Side-chain swaps in an antibody Fv against a BolA family protein

The target was a BolA family protein from Gammaproteobacteria: MNIEQMKDKLENALQLDECIVKGENGHFQVIAVSDIFTPLTRVKKQQLIYAVFVDEIATNAIHALTIKALTPAEWQKQKHFI

The starting Fv, numbered sequentially along each chain: VH: QVQLQESGPGLVKPSETLSLTCTVSGGSMFSKHSSVGWIRQPPGKGLEWIGSIDRDGTTKYNPSLKSRVTISVDTSKNQFSLKMNSMTAADTAVYYCARATSFGNTNSGFKETVIILYWGQGTLVTVSS VL: QSALTQPPSVSGAPGQRVAISCTGSSANIGASYGVHWYQQLPRTAPKLLIYGGDIRVSGVPDRFSGSQSGTSASLVITGLQPEDEADYFCQSSDKSLNAEVFGTGTKVTVL

In silico complex, binder last:
């Protein structure tokens, strides 16, 4: 699974303001931005993203997945450091 | 954090036009998939969605009210408004402004839907002669 | 006027389970729109409790759970507490009306 396929899958599953996928060799980072994260704990935000890739994690197509799930307000403050 | 506050008259005469303003503070009025709008609740009764406007200016109105309702935005003031013509006693209610976002989850098979994340405190509007 | 149907009231003693049904149609819940739930404490604005059928908002105890199937949804409160006494509303999008629709509301009473 490559970064473009991951980005497409995320954007088809969720209404994201921004979606950035980085990485290679089964080690990926996802940055996802949406208002839907506003009322969620950090753990629940991550669970929402992990659920999109449940099959790829189960088949080991993704070995490690780092998630940064941000509200649009957090994104405006952080986007220049990413 | 985003906060919403209604302002406007608490008393309106029959046949007159209600005009309410909602001021958004603590953040931007819109993100990419957000909308703002109005919901009302007659005293002791349930919630009725009035309508919304999104970042692109697309409006949606409750079909039972659409002939009398206009929702508009003033981005320079971070405000949006409700105008409702031809008020009657049946329009007496608490009026809430709200900010919502779209959520869909194609993995679970659910279509895109609107979640109301932020509510104002509400303002009582009484229609009385 | 289209609304989602809820029982007007449900009650239980502290520690008990109550369930609130939300019945819609093929145009709303039956069209696969996720159902959202709002809690309204006396003289306050509603607040989001659960969205997307089963996703709890931060700070909502896990004794609150939501589910949906077909044209209906359900909110269940287990281990009922006095602070759960409030009005509860479900909400869905409706494709026939191109609008949002709320349930009729349910008052939860703790005995």
């Amino acid at each position: 699974m490559n970064i473009e396929q991951m980005k497409d899958k995320l954007e088809n599953a969720l209404q994201l303001d921004e979606c950035i996928v980085k990485g290679e060799n089964g080690h990926f980072q996802v940055i996802a931005v949406s208002d839907i994260f506003t009322p969620l704990t950090r753990v629940k935000k991550q669970q929402l993203i992990y659920a999109v890739f449940v099959d790829e994690i189960a088949t080991n197509a993704i070995h490690a997945l780092t998630i940064k799930a941000l509200t649009p307000a957090e994104w405006q403050k952080q986007k220049h450091f990413i | 954090q985003v906060q919403l506050q209604e302002s406007g008259p608490g008393l309106v005469k029959p046949s007159e036009t209600l005009s309410l303003t909602c001021t958004v503070s603590g953040g931007s009025m819109f993100s990419k998939h957000s909308s703002v709008g109005w919901i009302r609740q007659p005293p002791g009764k349930g919630l009725e969605w009035i309508g919304s406007i999104d970042r692109d200016g697309t409006t949606k109105y409750n079909p039972s009210l659409k002939s009398r309702v206009t929702i508009s935005v003033d981005t320079s003031k971070n405000q949006f408004s409700l105008k409702m013509n031809s008020m009657t006693a049946a329009d007496t209610a608490v009026y809430y402004c709200a900010r919502a976002t779209s959520f869909g989850n194609t993995n679970s098979g659910f279509k895109e839907t609107v979640i109301i994340l932020y509510w104002g405190q509400g303002t009582l509007v009484t229609v009385s002669s | 006027q289209s609304a989602l149907t809820q029982p007007p009231s449900v009650s239980g003693a502290p520690g008990q389970r109550v369930a609130i049904s939300c019945t819609g149609s093929s145009a709303n819940i039956g069209a696969s729109y996720g159902v959202h739930w709002y809690q309204q404490l006396p003289r306050t604005a509603p607040k989001l409790l659960i969205y997307g059928g089963d996703i709890r908002v931060s700070g909502v105890p896990d004794r609150f759970s939501g589910s949906q199937s077909g044209t209906s949804a359900s909110l269940v409160i287990t281990g009922l507490q006095p602070e759960d006494e409030a009005d509860y509303f479900c909400q869905s999008s409706d494709k026939s009306l191109n609008a949002e629709v709320f349930g009729t509301g349910t008052k939860v009473t703790v005995l």

All structures and effects on binding here were computed predictions rather than measurements.

1. Heavy-chain R99Y + T101W on the target: probable severe impairment, as predicted against the starting design. In CDR-H3, Arg99 had formed a salt bridge with target Asp35, and Thr101 had rested against that same residue. The mutant could not be placed reliably. Losing the charge pair, crowding the site with two aromatic rings, or both could have been responsible.

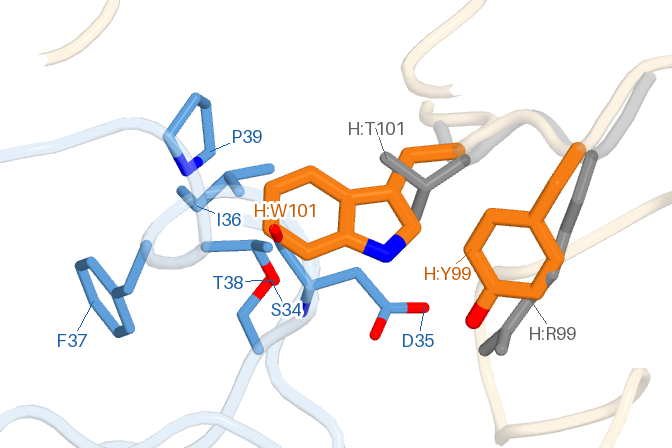
Heavy-chain R99Y + T101W overlaid on the earlier pose near target Asp35 and Ile36, with old side chains gray, new ones orange and target residues blue. Only one of the repeated predictions is pictured each time, with dashes for its possible hydrogen bonds; the text goes by what most predictions agree on, which may be fewer bonds.

2. Heavy-chain S34G: predicted binding deteriorated sharply versus the running best. Ser34, in CDR-H1, had only grazed target Asp35, yet glycine left no dependable binding pose. So small a contact did not explain this; glycine may have loosened the loop.

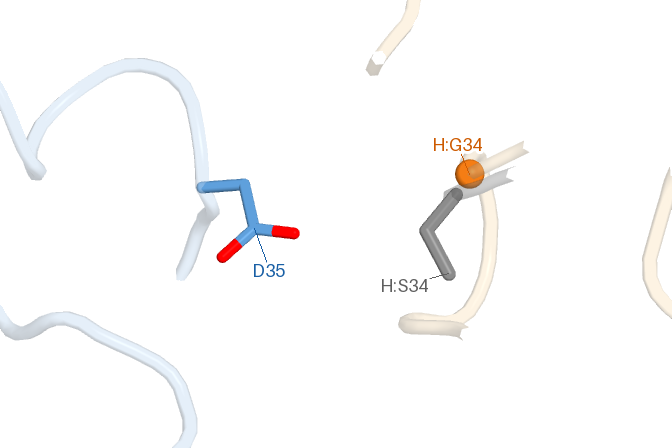
Heavy-chain S34G beside target Asp35.

3. With heavy-chain F103Y + L117V, binding was expected to be compromised. Phe103 had packed against target Leu14 and Ile36, whereas tyrosine kept only Ile36. At 117, the shorter valine gave up leucine's contacts with target Asp35 and Pro39 for one with Thr38. Both swaps thus gave up some nonpolar packing.

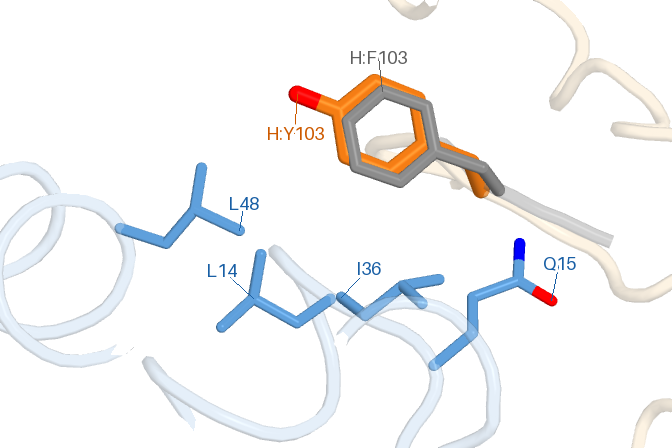
Heavy-chain F103Y near target Leu14 and Ile36.

4. Binding-wise, the heavy-chain H33T + L117M mutant was predicted to be impaired. Thr33 traded histidine's hydrogen bond to the target Leu16 backbone for bonds to Asp17, and heavy-chain Ser31 switched its bond from target Asp35 to Asp17. Met117 kept target Pro39 but exchanged Asp35 for Ile36. The new contacts, including one from heavy-chain Asn107 to target Ala51, apparently did not repay the retreat from Asp35.

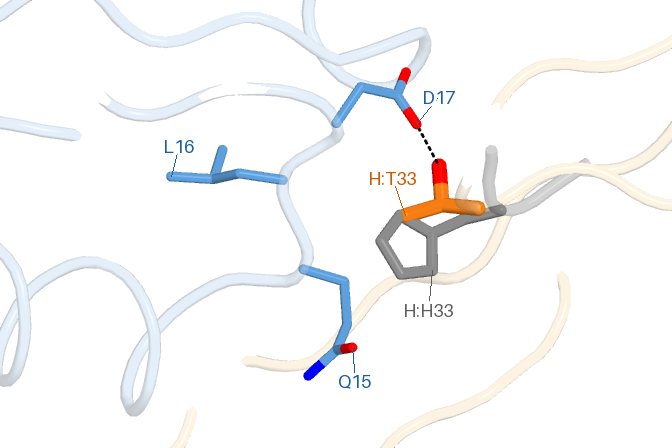
Heavy-chain H33T alongside target Gln15, Leu16 and Asp17.

5. As for heavy-chain N107Y + Y118F, the binder ended up binding worse in the model. Asn107 had brushed target Ala13 and Val52, and tyrosine merely brushed Ala51. Phe118 sat more snugly against target Thr38 than Tyr118 had. These contacts offered no clear reason for the decline.

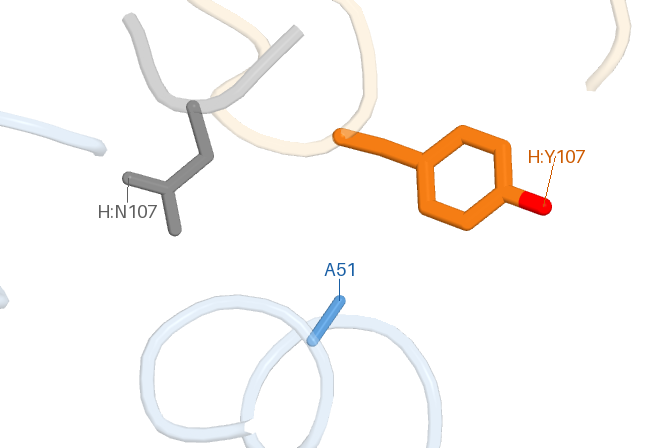
Heavy-chain N107Y near target Ala51, with the old binder overlaid on the new pose.

6. Carrying heavy-chain F103Y + G104N, the modelled complex appeared about as stable as the running best. Tyr103 again lost target Leu14, while Asn104 bonded to the target Gln15 backbone, replacing glycine's bond to that residue. Heavy-chain Thr106 and Asn107 gained contacts, and Glu112 lost one. This hinted that L117V had been the costlier swap in mutant 3, unless Asn104 was compensating here.

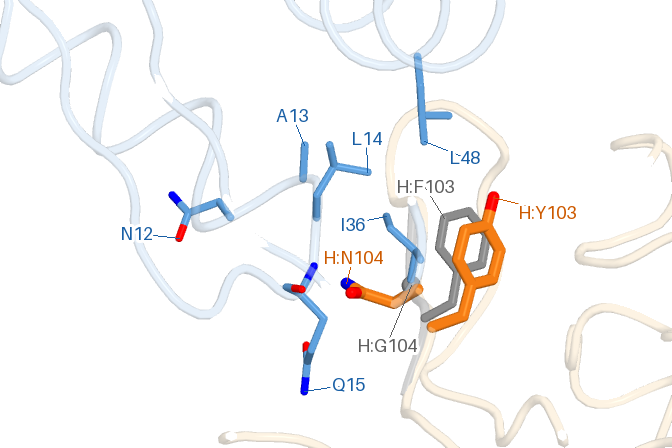
Heavy-chain F103Y + G104N near target Leu14, Gln15 and Ile36.

7. Heavy-chain T101N + Y118T on the target: probable impairment, by prediction. Asn101 kept threonine's contact with target Asp35 and added Ile36, but the small Thr118 lost even tyrosine's faint touch on Thr38. Heavy-chain Asn105 and Asn107 picked up target Asn12, while Glu112 left Gln15. Which change mattered most was unclear.

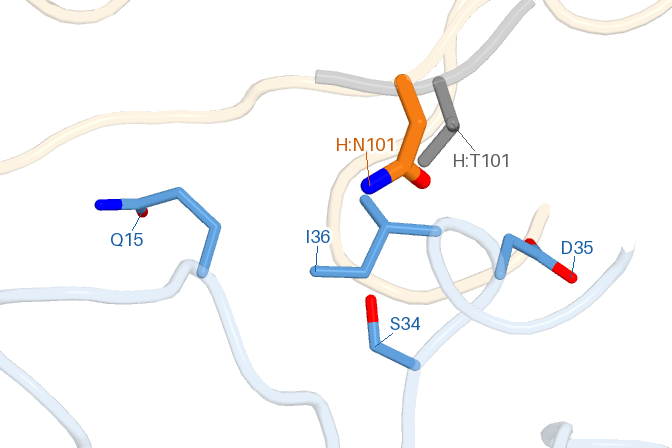
Heavy-chain T101N near target Asp35 and Ile36.

8. Light-chain R56Q + S58N: predicted binding improved, making this the running best. In CDR-L2, Arg56 had put a positive charge close to target Lys44; neutral glutamine only skimmed Leu40 and Lys44. Asn58 preserved serine's backbone-to-backbone bond with target Pro39 and packed against Thr41 instead of Leu40. Relief of charge repulsion was a plausible cause, though neither swap was tried alone.

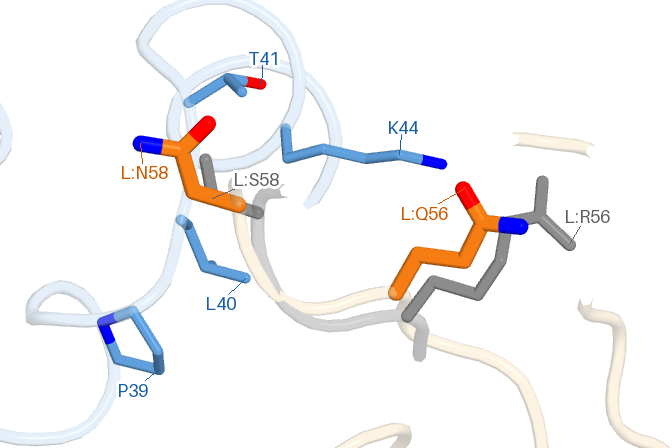
Light-chain R56Q + S58N near target Pro39, Leu40, Thr41 and Lys44.

9. With heavy-chain Y118W, binding was expected to be improved, and the swap was carried forward. Tyrosine had hardly reached target Thr38, but the broader tryptophan ring lay against both Thr38 and Asp35, probably covering more surface. Heavy-chain Asn105 also gained a backbone-to-backbone bond with target Ala13. As a lone swap, this one could take the credit.

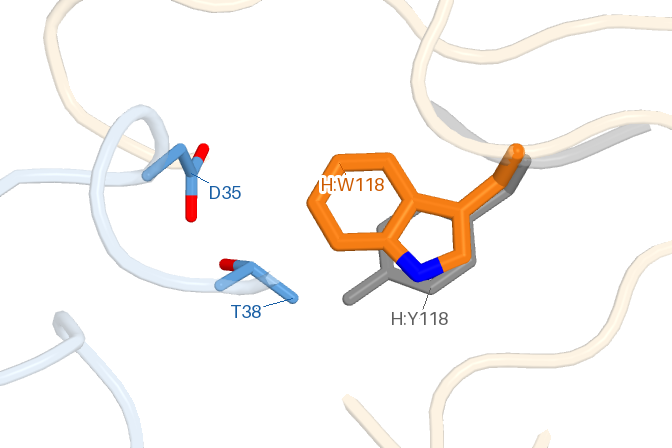
Heavy-chain Y118W beside target Asp35 and Thr38.

10. Binding-wise, the heavy-chain G104N + N105R mutant was predicted to be essentially unchanged, so the running best stayed. Gly104 by now made only glancing contacts, while Asn104 packed against target Leu14 and Gln15 and hydrogen-bonded to Gln15. Arg105 simply kept the backbone bond to target Ala13, which needs no particular side chain. The extra contacts at 104 brought no evident net benefit.

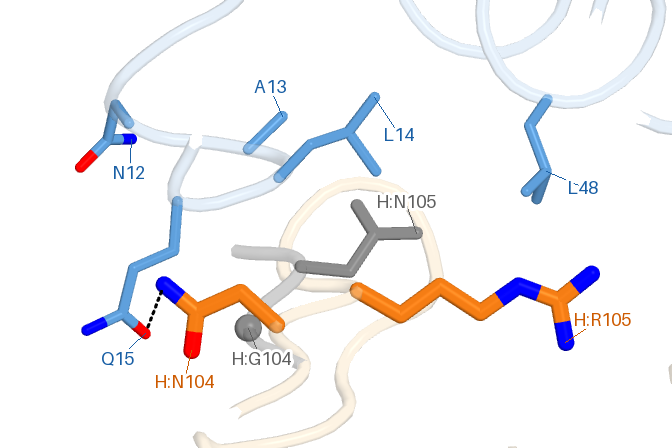
Heavy-chain G104N + N105R near target Ala13, Leu14 and Gln15.

11. As for heavy-chain N105Y + I115L, the binder ended up binding better in the model and became the running best. Tyr105 exchanged the backbone bond with target Ala13 for packing against Leu14, Leu48, Ala51 and Val52, plus a hydrogen bond to the Leu48 backbone. That nonpolar patch suited an aromatic ring. Heavy-chain Gly104 and Glu112 also bonded to target Gln15. Leu115 lost isoleucine's marginal contact with target Ile36, so tyrosine was the likelier contributor.

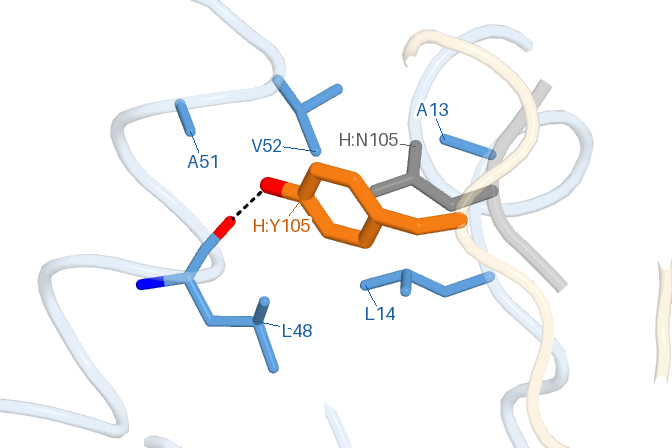
Heavy-chain N105Y near target Leu14, Leu48, Ala51 and Val52.

12. Carrying heavy-chain G104A + light-chain Y51S, the modelled complex appeared far less stable than the running best. Framework residue Tyr51 had bonded to the target Ile36 backbone and packed against Pro39 and Leu40; serine held none of these. Ala104 lost glycine's bond to target Gln15. The binder shifted, pulling heavy-chain His33 off target Leu16 and Thr101 off Asp35, and new contacts around Leu14 and Gln15 did not appear to compensate.

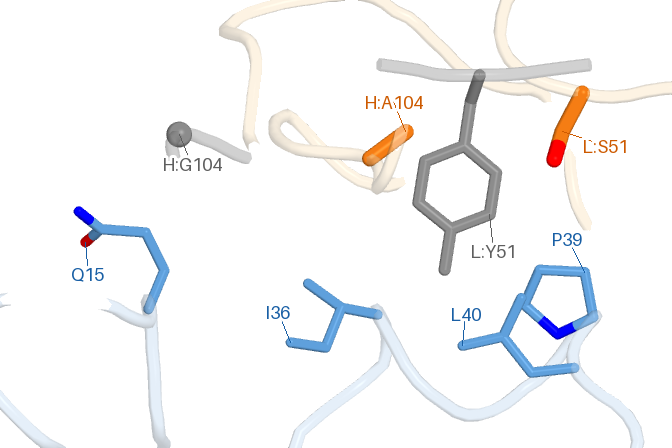
Heavy-chain G104A + light-chain Y51S near target Gln15, Ile36, Pro39 and Leu40.

13. Heavy-chain N107D + light-chain Y51K on the target: probable severe impairment, with no trustworthy pose predicted. Asn107 had hydrogen-bonded to the target Ala51 backbone, probably as a donor, a role aspartate's side chain cannot fill. Lysine replaced the Tyr51 ring with a flexible, charged group where target Pro39 and Leu40 had packed. Either swap could have done the damage.

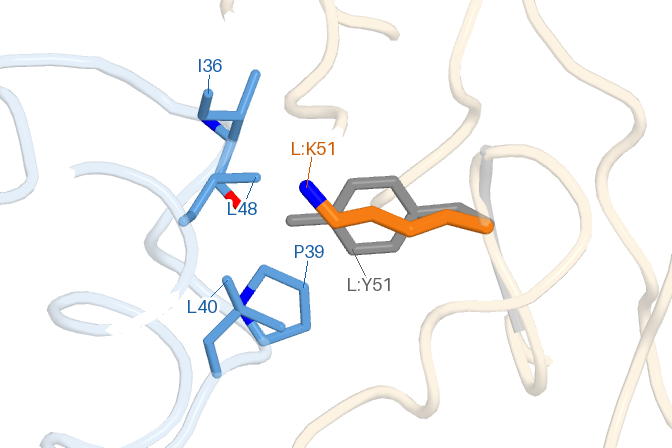
Light-chain Y51K overlaid on the earlier pose near target Ile36, Pro39 and Leu40.

14. Heavy-chain Y105W + W118K: predicted binding deteriorated versus the running best. Trp105 covered the same nonpolar patch but, lacking tyrosine's hydroxyl, made no bond to target Leu48. Lys118 lost the packing against target Asp35 and Thr38 and formed no lasting salt bridge in return. Heavy-chain Gly104 also let go of target Gln15.

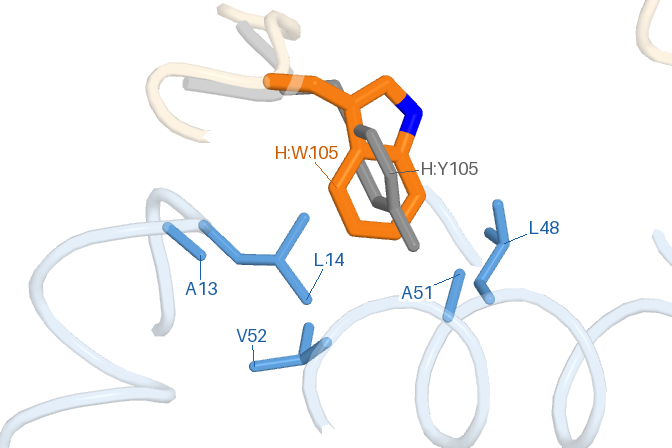
Heavy-chain Y105W near target Leu14, Leu48, Ala51 and Val52.

15. With heavy-chain G104N + Y105G, binding was expected to be compromised. Gly105 vacated the nonpolar patch, and Asn104 made only fleeting contacts in place of the bond to target Gln15. Heavy-chain Thr106 moved onto target Leu14 and Leu48 but lost its bonds to Asn12 and Ala13. Since G104N had appeared in two neutral mutants, removing the ring was the likelier cause.

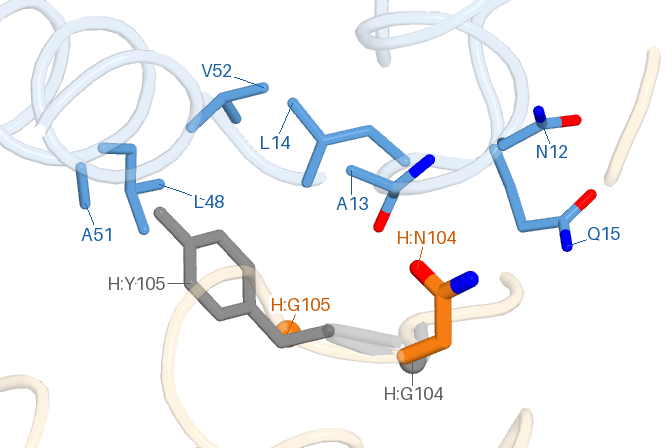
Heavy-chain G104N + Y105G near target Leu14, Gln15, Leu48 and Val52.

16. Binding-wise, the heavy-chain F103G + L117E mutant was predicted to be badly impaired. Phe103 had packed against target Ile36, and Leu117 against Asp35 and Pro39; without them, no convincing pose emerged. Glycine removed a ring, and glutamate probably brought a negative charge up against Asp35, but their effects could not be separated.

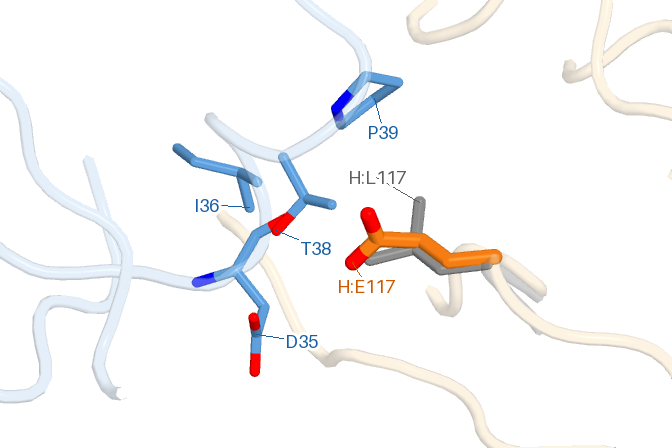
Heavy-chain L117E near target Asp35 and Pro39.

The best design overall was mutant 11, carrying light-chain R56Q + S58N and heavy-chain N105Y + I115L + Y118W. It had a confidently modelled interface and was predicted to bind far better than the start: VH: QVQLQESGPGLVKPSETLSLTCTVSGGSMFSKHSSVGWIRQPPGKGLEWIGSIDRDGTTKYNPSLKSRVTISVDTSKNQFSLKMNSMTAADTAVYYCARATSFGYTNSGFKETVLILWWGQGTLVTVSS VL: QSALTQPPSVSGAPGQRVAISCTGSSANIGASYGVHWYQQLPRTAPKLLIYGGDIQVNGVPDRFSGSQSGTSASLVITGLQPEDEADYFCQSSDKSLNAEVFGTGTKVTVL

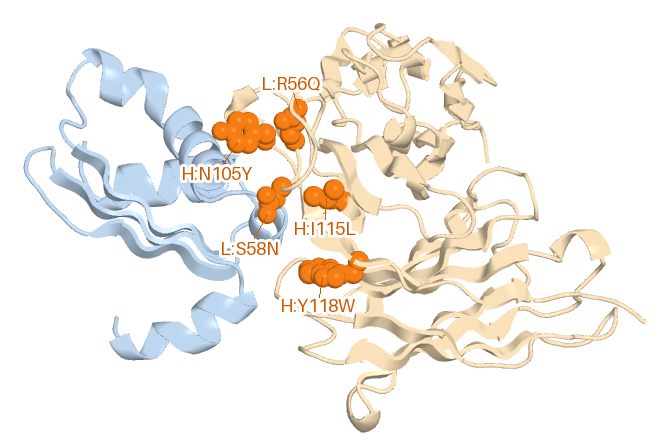
The whole final complex, with the target pale blue, the binder pale orange and side chains that differ from the start as orange spheres.

The predictions favored aromatic rings on two target surfaces: heavy-chain Tyr105 on the Leu14, Leu48, Ala51 and Val52 patch, with a hydroxyl able to reach the backbone, and heavy-chain Trp118 across Asp35 and Thr38. Near target Lys44, they favored neutral light-chain Gln56, paired with Asn58.

They also favored keeping the contacts along target Asp35 to Leu40: positively charged heavy-chain Arg99, compact Thr101, an aromatic at 103, nonpolar Leu117, and light-chain Tyr51. Heavy-chain His33, Gly104, Thr106, Asn107 and Glu112 supplied hydrogen bonds, many of them to the target's backbone.

The changes to avoid, mostly inferred from paired swaps, were shrinking those rings or replacing them with charged groups, putting like charges beside target Asp35 or Lys44, and introducing glycine at heavy-chain position 34. Extra polar contacts did not by themselves ensure better predicted binding.